Changing a nanobody against YybR, one mutant at a time

The target is YybR, a putative HTH-type transcriptional regulator from Pseudomonadota.

Target sequence: MTNEKRPPWNPYLATCPTRQVLDCVADKWAVLIIGLLLGGPRRFGELRRDIEGVSQKMLTQTLRSLERDGIIDRKVFASVPPKVEYSLSTLGESLATALDELRLWAEKNIEDVLRNRELYDGASDRQE

Starting nanobody, the binder: EVQLVESGGGLVQAGGSLRLSCVASGIEVEYSELAWYRQPPGNERDWVATIFDDELTYADSVKGRFTVSRDNAKNTLYLQMNSLEPEDTATYYCWDILYEIWGQGTLVTVSS

The predicted pose of the binder on its target:
Amino acid sequence: MTNEKRPPWNPYLATCPTRQVLDCVADKWAVLIIGLLLGGPRRFGELRRDIEGVSQKMLTQTLRSLERDGIIDRKVFASVPPKVEYSLSTLGESLATALDELRLWAEKNIEDVLRNRELYDGASDRQE
Amino acid sequence: EVQLVESGGGLVQAGGSLRLSCVASGIEVEYSELAWYRQPPGNERDWVATIFDDELTYADSVKGRFTVSRDNAKNTLYLQMNSLEPEDTATYYCWDILYEIWGQGTLVTVSS
Repeated sequence: MTNEKRPPWNPYLATCPTRQVLDCVADKWAVLIIGLLLGGPRRFGELRRDIEGVSQKMLTQTLRSLERDGIIDRKVFASVPPKVEYSLSTLGESLATALDELRLWAEKNIEDVLRNRELYDGASDRQE
Repeated sequence: EVQLVESGGGLVQAGGSLRLSCVASGIEVEYSELAWYRQPPGNERDWVATIFDDELTYADSVKGRFTVSRDNAKNTLYLQMNSLEPEDTATYYCWDILYEIWGQGTLVTVSS
């Protein structure tokens, strides 16, 4: 009932909360984490190893943010010592589907992007 | 590489206090989930306390007597132990749950 009457979301308004999801997908660490978790649950050390260049700080903060938004689940196994696994939630799986199309586009087009960048940078440095 | 080193153990009389340190290298305690465990002689390791972000949790047997803190500048986790009892005699270990690594432990002996 109540959802039938809600005005449409408009991400071109500064106050629209859907911008928060756009901020998430603009964070390369969030996108990379989500992509790895499509392949199944992962431990922190596995994510840190497989995402070259991510710092402990960035990984911890990004995982916390994704958990806070319900995109990933953090499961603590009550062994001694305890172990932690991260996995996609149902919401996270639906987001990952949309992001996988972006990843495929990037993989298909990266050579063109890099070539265009080289041409641009070469034109900017004409004096040499 | 990644290493945790406990220190500060020793012999103390019942009712006394002791502060243990766990110094980390190769990781940053600020962005870790850290815990204290203890292993009484001849027994398995038991959970004592955990710190994650600003959340502190304690085993019932130590609540009100033990306090966990950390110093990010020194990259060190602390365990302040007050009102010690002979049952607190154990080797105390720190554990990083995210990196899955133990320290070498420090022995605490509480005499009556």

Everything that follows, structures and outcomes alike, was computed by a structure prediction model, and none of it has been tested at the bench. Residues are numbered sequentially along each chain.

The first mutant carried a single mutation, W95->M, in CDR3 of the binder. In the starting design, W95 lay against P81, in a proline-rich loop of the target. The predicted affinity flag for W95->M read UP, a plain gain, so M95 was carried forward. In the model, M95 rested on the target's P82 instead of P81, and the binder's W102 picked up a contact with V80. A likely reason is that methionine is slimmer and more flexible than tryptophan while still greasy enough for a proline surface.

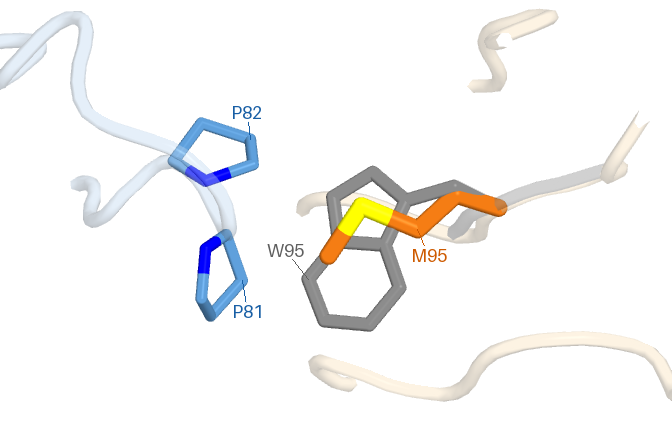
Close-up of W95->M with target residues P81 and P82; the old side chain is gray, the new one orange and the target blue. Each close-up shows one of several predicted models, with close polar atoms joined by dashes; the description keeps to bonds found in a majority of the models.

The second mutant paired Y31->F in CDR1 with E100->R in CDR3. Y31 lay over Q56, K57 and T60 on a target helix, and its backbone hydrogen-bonded to Q56 and T60. E100 formed a salt bridge with the target's R43. With both mutations in place, the binder's hold on the target was predicted to be weaker, and the pair was dropped. F31 kept the backbone bonds but lost its packing on T60. R100 found new partners, bonding to the backbone of P81 and P82 and lying against P81 and K83, yet it now sat close to R43 with the same charge. That repulsion probably hurt, though the two mutations were not separated.

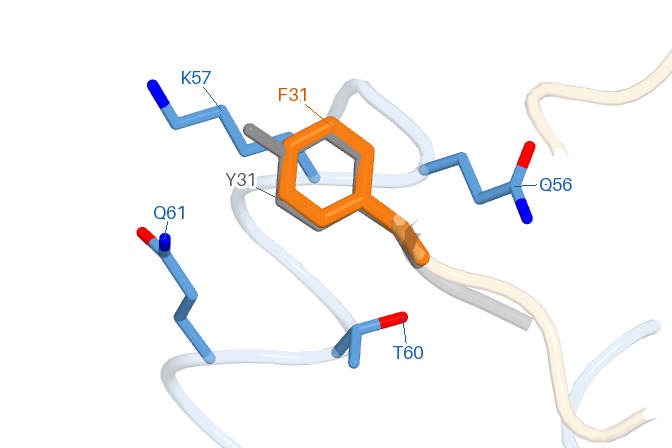
Close-up of Y31->F with target residues Q56, K57, T60 and Q61.

The next mutant changed the same two positions differently: Y31->R and E100->F. It started again from the best design so far, with Y31 on the Q56, K57 and T60 patch and E100 paired with R43. The prediction for Y31->R with E100->F suggested far poorer binding to the target, so neither was kept. The model could not place the binder reliably, which leaves no contacts to interpret. One plausible factor is charge: the pair put a positive side chain beside K57 and removed the negative one facing R43.

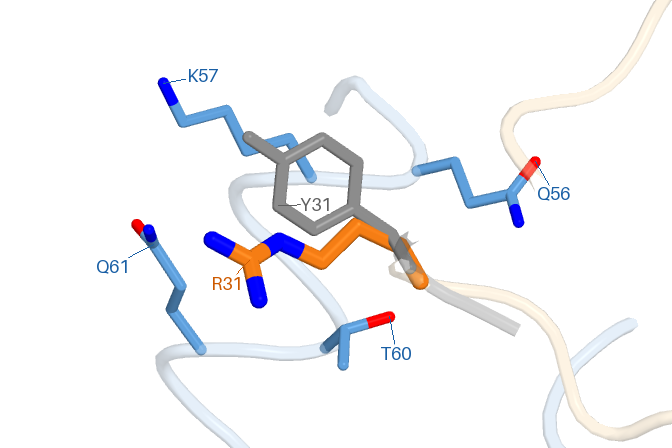
Close-up of Y31->R with target residues Q56, K57, T60 and Q61.

Then came a single mutation in CDR1, S32->R. S32 is a small residue next to Y31, and in the best design so far it made only slight contact with the target's Q56. Binding after S32->R was predicted to be much worse than that of the best design so far, and S32 stayed. Again the model gave no dependable placement. Arginine is far larger than serine and carries a charge, so it may simply not have fitted where serine did.

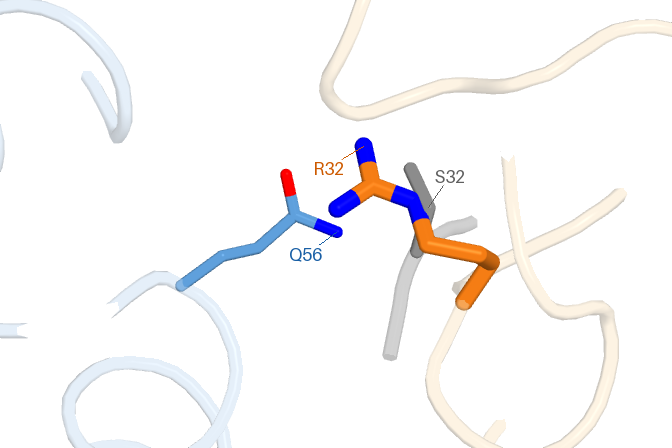
Close-up of S32->R with target residue Q56.

The following mutant combined E28->D in CDR1 with F52->D in CDR2. E28 touched the target through its backbone, which hydrogen-bonded to Q56. F52 packed on T60 and R74. The predicted affinity flag for the pair read UP, again a plain gain, and both mutations were carried forward. D28 kept the same backbone bond to Q56. D52 gave up the packing and formed a salt bridge with R64 of the target. Close by, Y99 exchanged a hydrogen bond to R48 for packing against it. An acidic side chain among arginines is the likeliest source of the gain, although E28->D came along with it and was never tried alone.

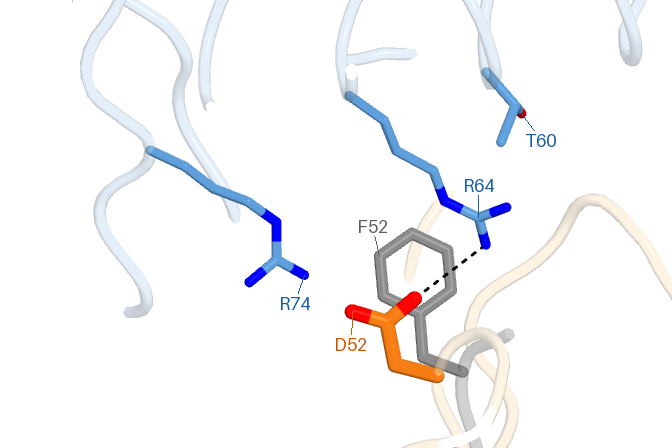
Close-up of F52->D with target residues T60, R64 and R74.

Position 32 came up again with S32->P. In the new best design so far, S32 brushed Q56 and R64 on the target and did little else there. In the S32->P mutant, the binder's hold on the target was predicted to be far weaker, and the mutation was dropped. No trustworthy placement came out of the model. Proline is rigid and lacks a backbone N-H, so it may have disturbed the shape of CDR1, but the contacts cannot confirm that.

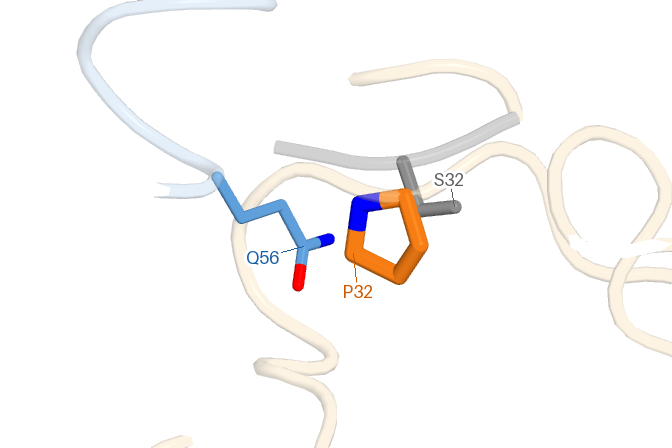
Close-up of S32->P with target residue Q56.

The next mutant carried D52->S in CDR2 and E100->Y in CDR3. Both old residues were acids with an arginine partner on the target: D52 with R64, and E100 with R43. The prediction for this pair suggested far poorer binding to the target, and both acids stayed. S52 made no lasting contact. Y100 was busier, lying on P81, P82 and K83 and hydrogen-bonding to the backbone of P82 and K83. Those new contacts apparently did not make up for two lost salt bridges, though the pair does not show which loss mattered more.

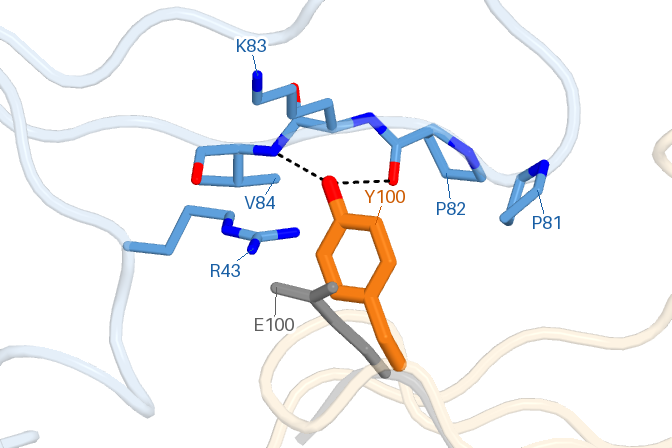
Close-up of E100->Y with target residues R43, P81, P82, K83 and V84.

After that came L98->H, alone, in CDR3. L98 packed on F44, an aromatic residue on a target helix. Binding after L98->H was predicted to be worse than that of the best design so far, so leucine was kept. H98 still lay on F44, and S32 and Y99 gained hydrogen bonds to Q56 and R48. Against that, I97 lost its contact with P82, and Y99 no longer packed on R48 or Q56. Histidine is more polar than leucine, which may suit this greasy spot less well.

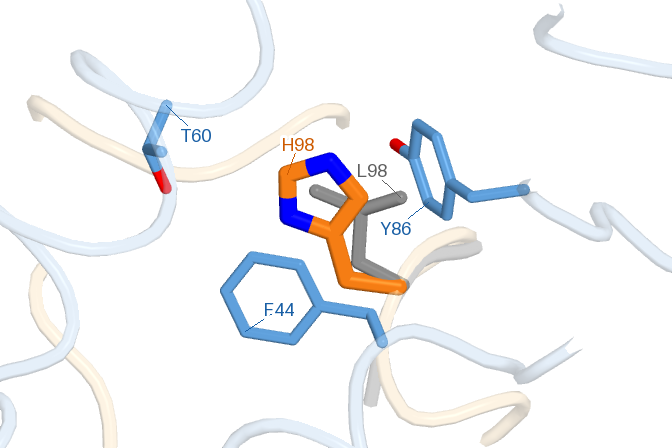
Close-up of L98->H with target residues F44, T60 and Y86.

Two CDR2 mutations came next, D53->E and L56->P. D53 both packed on the target's R64 and formed a salt bridge with it, while L56 had no lasting contact with the target. The predicted affinity flag read FLAT: the mutant came out about level with the best design so far, which stayed as it was. E53 made the same two interactions with R64, and P56 touched nothing, as L56 had. Aspartate and glutamate carry the same charge, so the match at R64 is unsurprising.

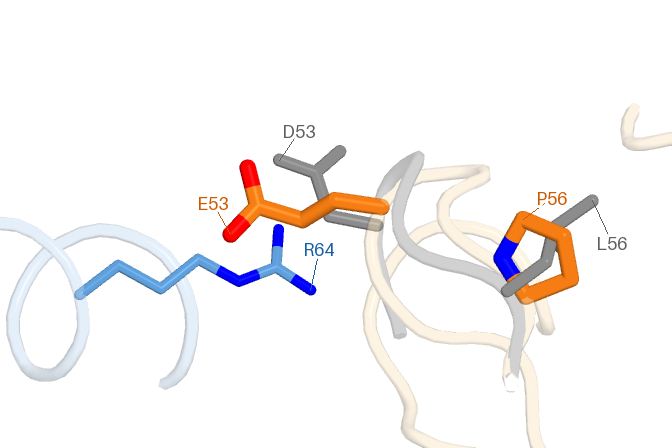
Close-up of D53->E and L56->P with target residue R64.

The talk returns to position 98 with L98->F. The old leucine, as before, packed on F44. In the L98->F mutant, the binder's hold on the target was predicted to be weaker, and the mutation was not kept. On paper the contacts looked richer: F98 reached both F44 and T60, I97 added V84, and Y99 hydrogen-bonded to R48 in place of packing on it. The listed contacts do not explain the loss. Phenylalanine is bulkier than leucine, and a poorer fit is possible.

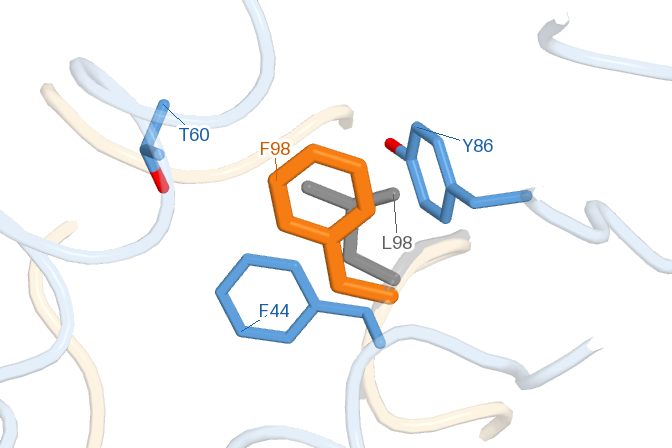
Close-up of L98->F with target residues F44, T60 and Y86.

The same leucine was then changed to methionine, L98->M, with F44 again the contact at stake. The prediction for L98->M suggested far poorer binding to the target, and L98 remained. M98 packed on F44 and T60, and S32 gained a hydrogen bond to Q56, while Y99 lost its packing on R48. That is a small change in contacts for so large a drop, and they do not account for it.

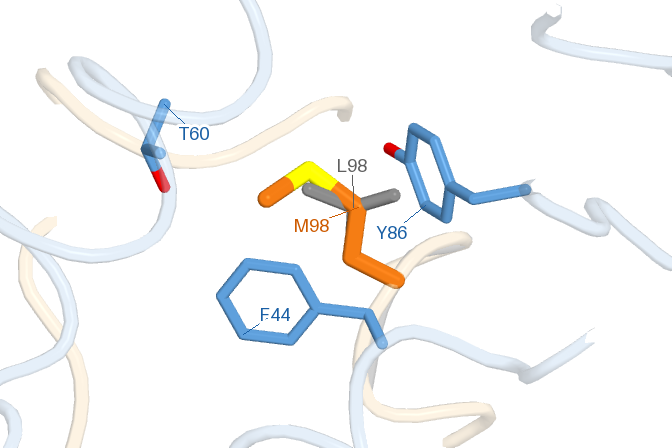
Close-up of L98->M with target residues F44, T60 and Y86.

Next was a triple mutant: Y31->R, D53->T and Y99->F. Y31 held the Q56, K57 and T60 patch, D53 was paired with R64, and Y99 in CDR3 packed on F44, R48 and Q56 of the target. Binding after the three mutations was predicted to be much worse than that of the best design so far, and all three were dropped. The model gave no reliable placement. Swapping an acid for a neutral residue opposite R64 and adding a positive charge near K57 both look unfavorable, but the blame cannot be divided.

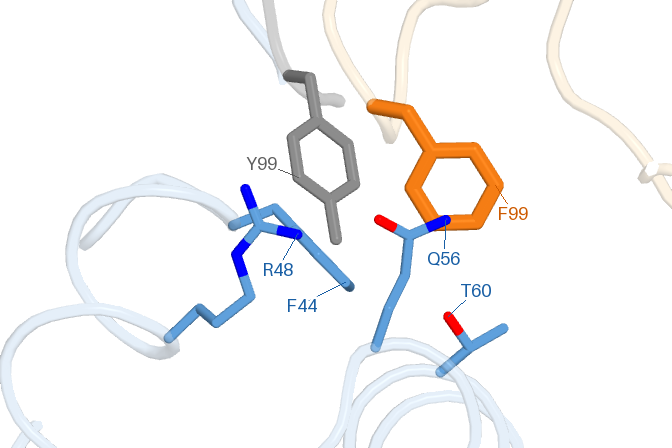
Close-up of Y99->F with target residues F44, R48, Q56 and T60.

One of those three, Y99->F, was then tried alone. It removes only the hydroxyl of a tyrosine that packed on F44, R48 and Q56. The predicted affinity flag read FLAT, about the same as the best design so far, which was left unchanged. F99 kept all three contacts, and Y31 also came to rest on Q61. The aromatic ring seems to do the work here, with the hydroxyl dispensable. It also makes Y99->F an unlikely culprit in the triple mutant.

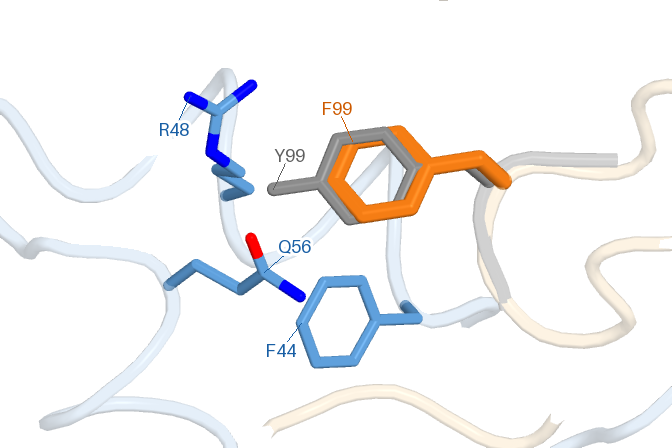
Close-up of Y99->F with target residues F44, R48 and Q56.

Another triple followed: Y31->V, L98->F and Y99->N. The old residues were Y31 on Q56, K57 and T60, L98 on F44, and Y99 on F44, R48 and Q56. In this mutant, the binder's hold on the target was predicted to be far weaker, and nothing was carried forward. The binder's placement was too uncertain to read. Two aromatic rings had gone, at 31 and 99, which probably cost packing, but the three mutations cannot be told apart.

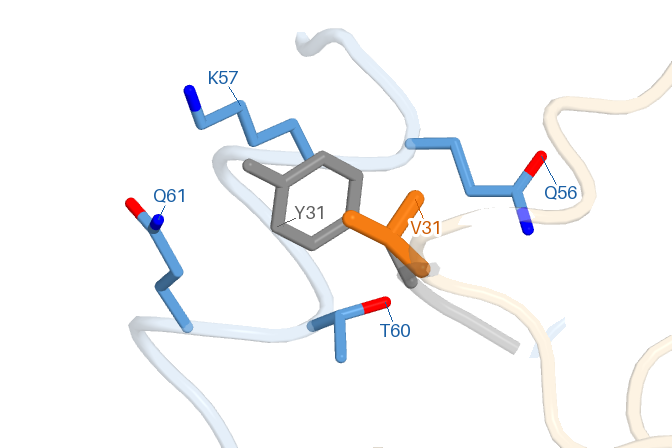
Close-up of Y31->V with target residues Q56, K57, T60 and Q61.

A double serine mutant came next, Y31->S with Y99->S, at the same two tyrosines and the same target helices. The prediction suggested far poorer binding to the target, and both tyrosines stayed. This time the contacts could be read. S31 kept only a backbone hydrogen bond to T60, and S99 had no lasting contact. D28 lost its backbone bond to Q56, while I27 moved onto Q56. Serine is too small to replace the packing of a tyrosine, which likely explains much of the drop.

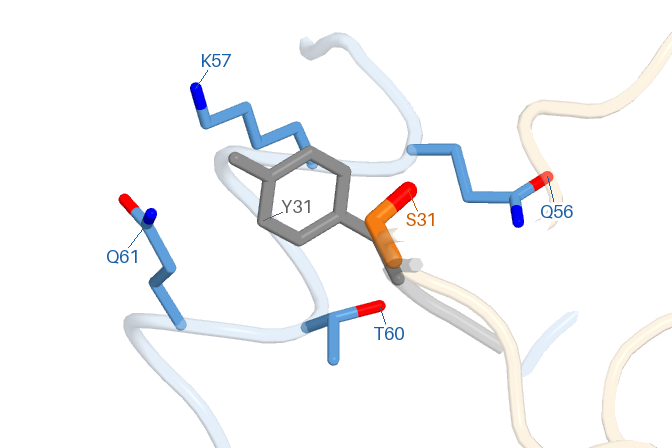
Close-up of Y31->S with target residues Q56, K57, T60 and Q61.

The next mutant had I27->S and Y31->E in CDR1 and D52->Y in CDR2. I27 just grazed the target's Q56, Y31 covered its usual patch, and D52 formed the salt bridge with R64. Binding after these three mutations was predicted to be much worse than that of the best design so far, and none was kept. With no dependable placement, there are no new contacts to discuss. Losing the aromatic ring at 31 and the acid at 52 may both have counted, but they were not tested apart.

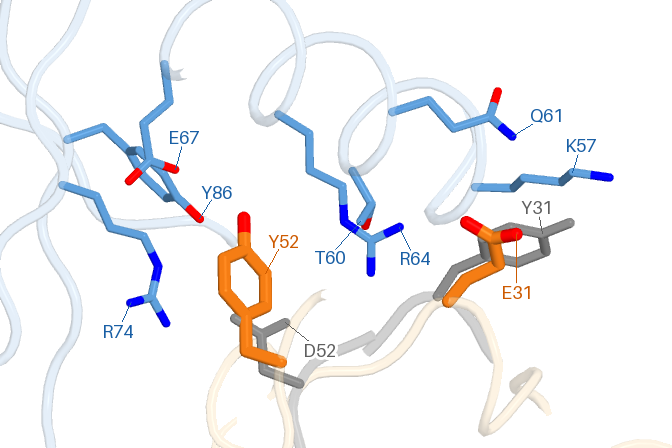
Close-up of Y31->E and D52->Y with target residues K57, T60, Q61, R64, E67, R74 and Y86.

Then two tryptophans went in together, Y31->W and E100->W. Y31 was on Q56, K57 and T60, and E100 was paired with R43. The predicted affinity flag read DOWN, a plain loss, and the pair was dropped. W31 kept every contact of the tyrosine and added Q61. W100 packed on P81 and K83 and hydrogen-bonded to the backbone of P81 and P82, but the salt bridge with R43 was gone. Since W31 lost nothing visible, the missing charge at 100 is the likelier cause, though still an inference.

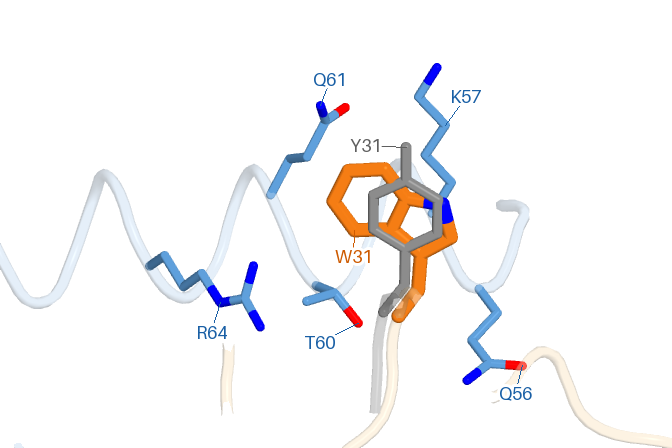
Close-up of Y31->W with target residues Q56, K57, T60, Q61 and R64.

The next mutant combined E33->L in CDR1, D53->E in CDR2 and Y99->F in CDR3. E33 formed a salt bridge with the target's R74, D53 held R64, and Y99 packed on F44, R48 and Q56. In this mutant, the binder's hold on the target was predicted to be stronger, a plain gain, and all three mutations were carried forward. L33 only skimmed R74 and V84. E53 and F99 kept the contacts of the residues they replaced. D52 switched its salt bridge from R64 to R74, so both arginines still had an acidic partner. L98 also reached V84, and Y31 reached Q61. That rearrangement may be why losing E33 did no harm, but the gain belongs to the three together.

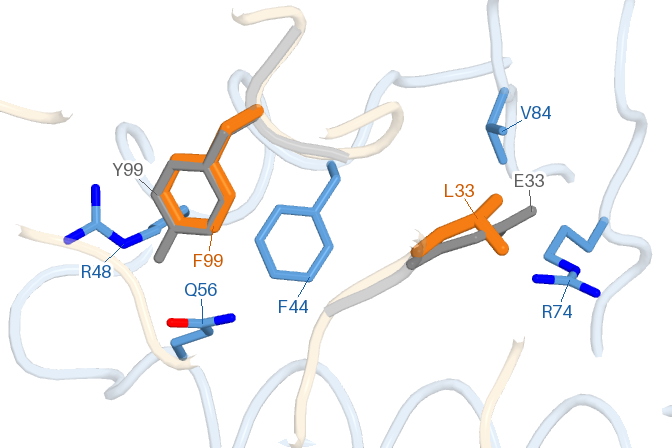
Close-up of Y99->F and E33->L with target residues F44, R48, Q56, R74 and V84.

That mutant was the best design overall, and it was predicted to bind far better than the starting nanobody. It differs from the start by E28->D, E33->L, F52->D, D53->E, W95->M and Y99->F.

Final nanobody: EVQLVESGGGLVQAGGSLRLSCVASGIDVEYSLLAWYRQPPGNERDWVATIDEDELTYADSVKGRFTVSRDNAKNTLYLQMNSLEPEDTATYYCMDILFEIWGQGTLVTVSS

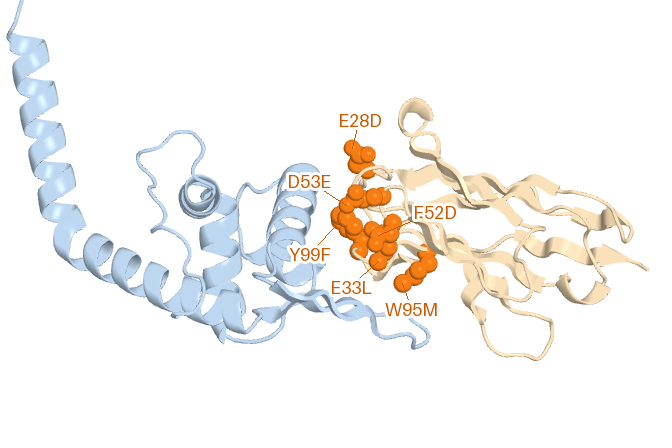
The whole final complex, with the target pale blue, the binder pale orange, and the side chains that differ from the start shown as orange spheres.

So what does this target want from a binder? First, the predictions favor acids facing its arginines. In the final model E100 pairs with R43, E53 with R64 and D52 with R74. At 53, aspartate and glutamate looked interchangeable. Every mutant that replaced E100, whether with arginine, phenylalanine, tyrosine or tryptophan, was predicted to do worse, even when the new side chain gained contacts. Each of those carried a second mutation, so the case for E100 is strong but not isolated.

Second, they favor aromatic rings over the helices. Position 99 needs a ring on F44, R48 and Q56, with or without the hydroxyl. Asparagine and serine there appeared only in mutants that did far worse, always with Y31 changed too. Y31 itself was never improved on, and valine, serine, arginine and glutamate all came with large predicted losses, but never alone.

Third, they favor greasy side chains of the right shape elsewhere. M95, I97 and W102 sit along the prolines at 81 and 82, and M95 was a gain by itself. L98 belongs on F44: histidine, phenylalanine and methionine each did worse alone, for reasons the contacts leave partly open.

Finally, the predictions favor leaving S32 alone. It touches little, yet arginine and proline there were each, by themselves, predicted to be very costly. A position with few contacts is not necessarily free to change.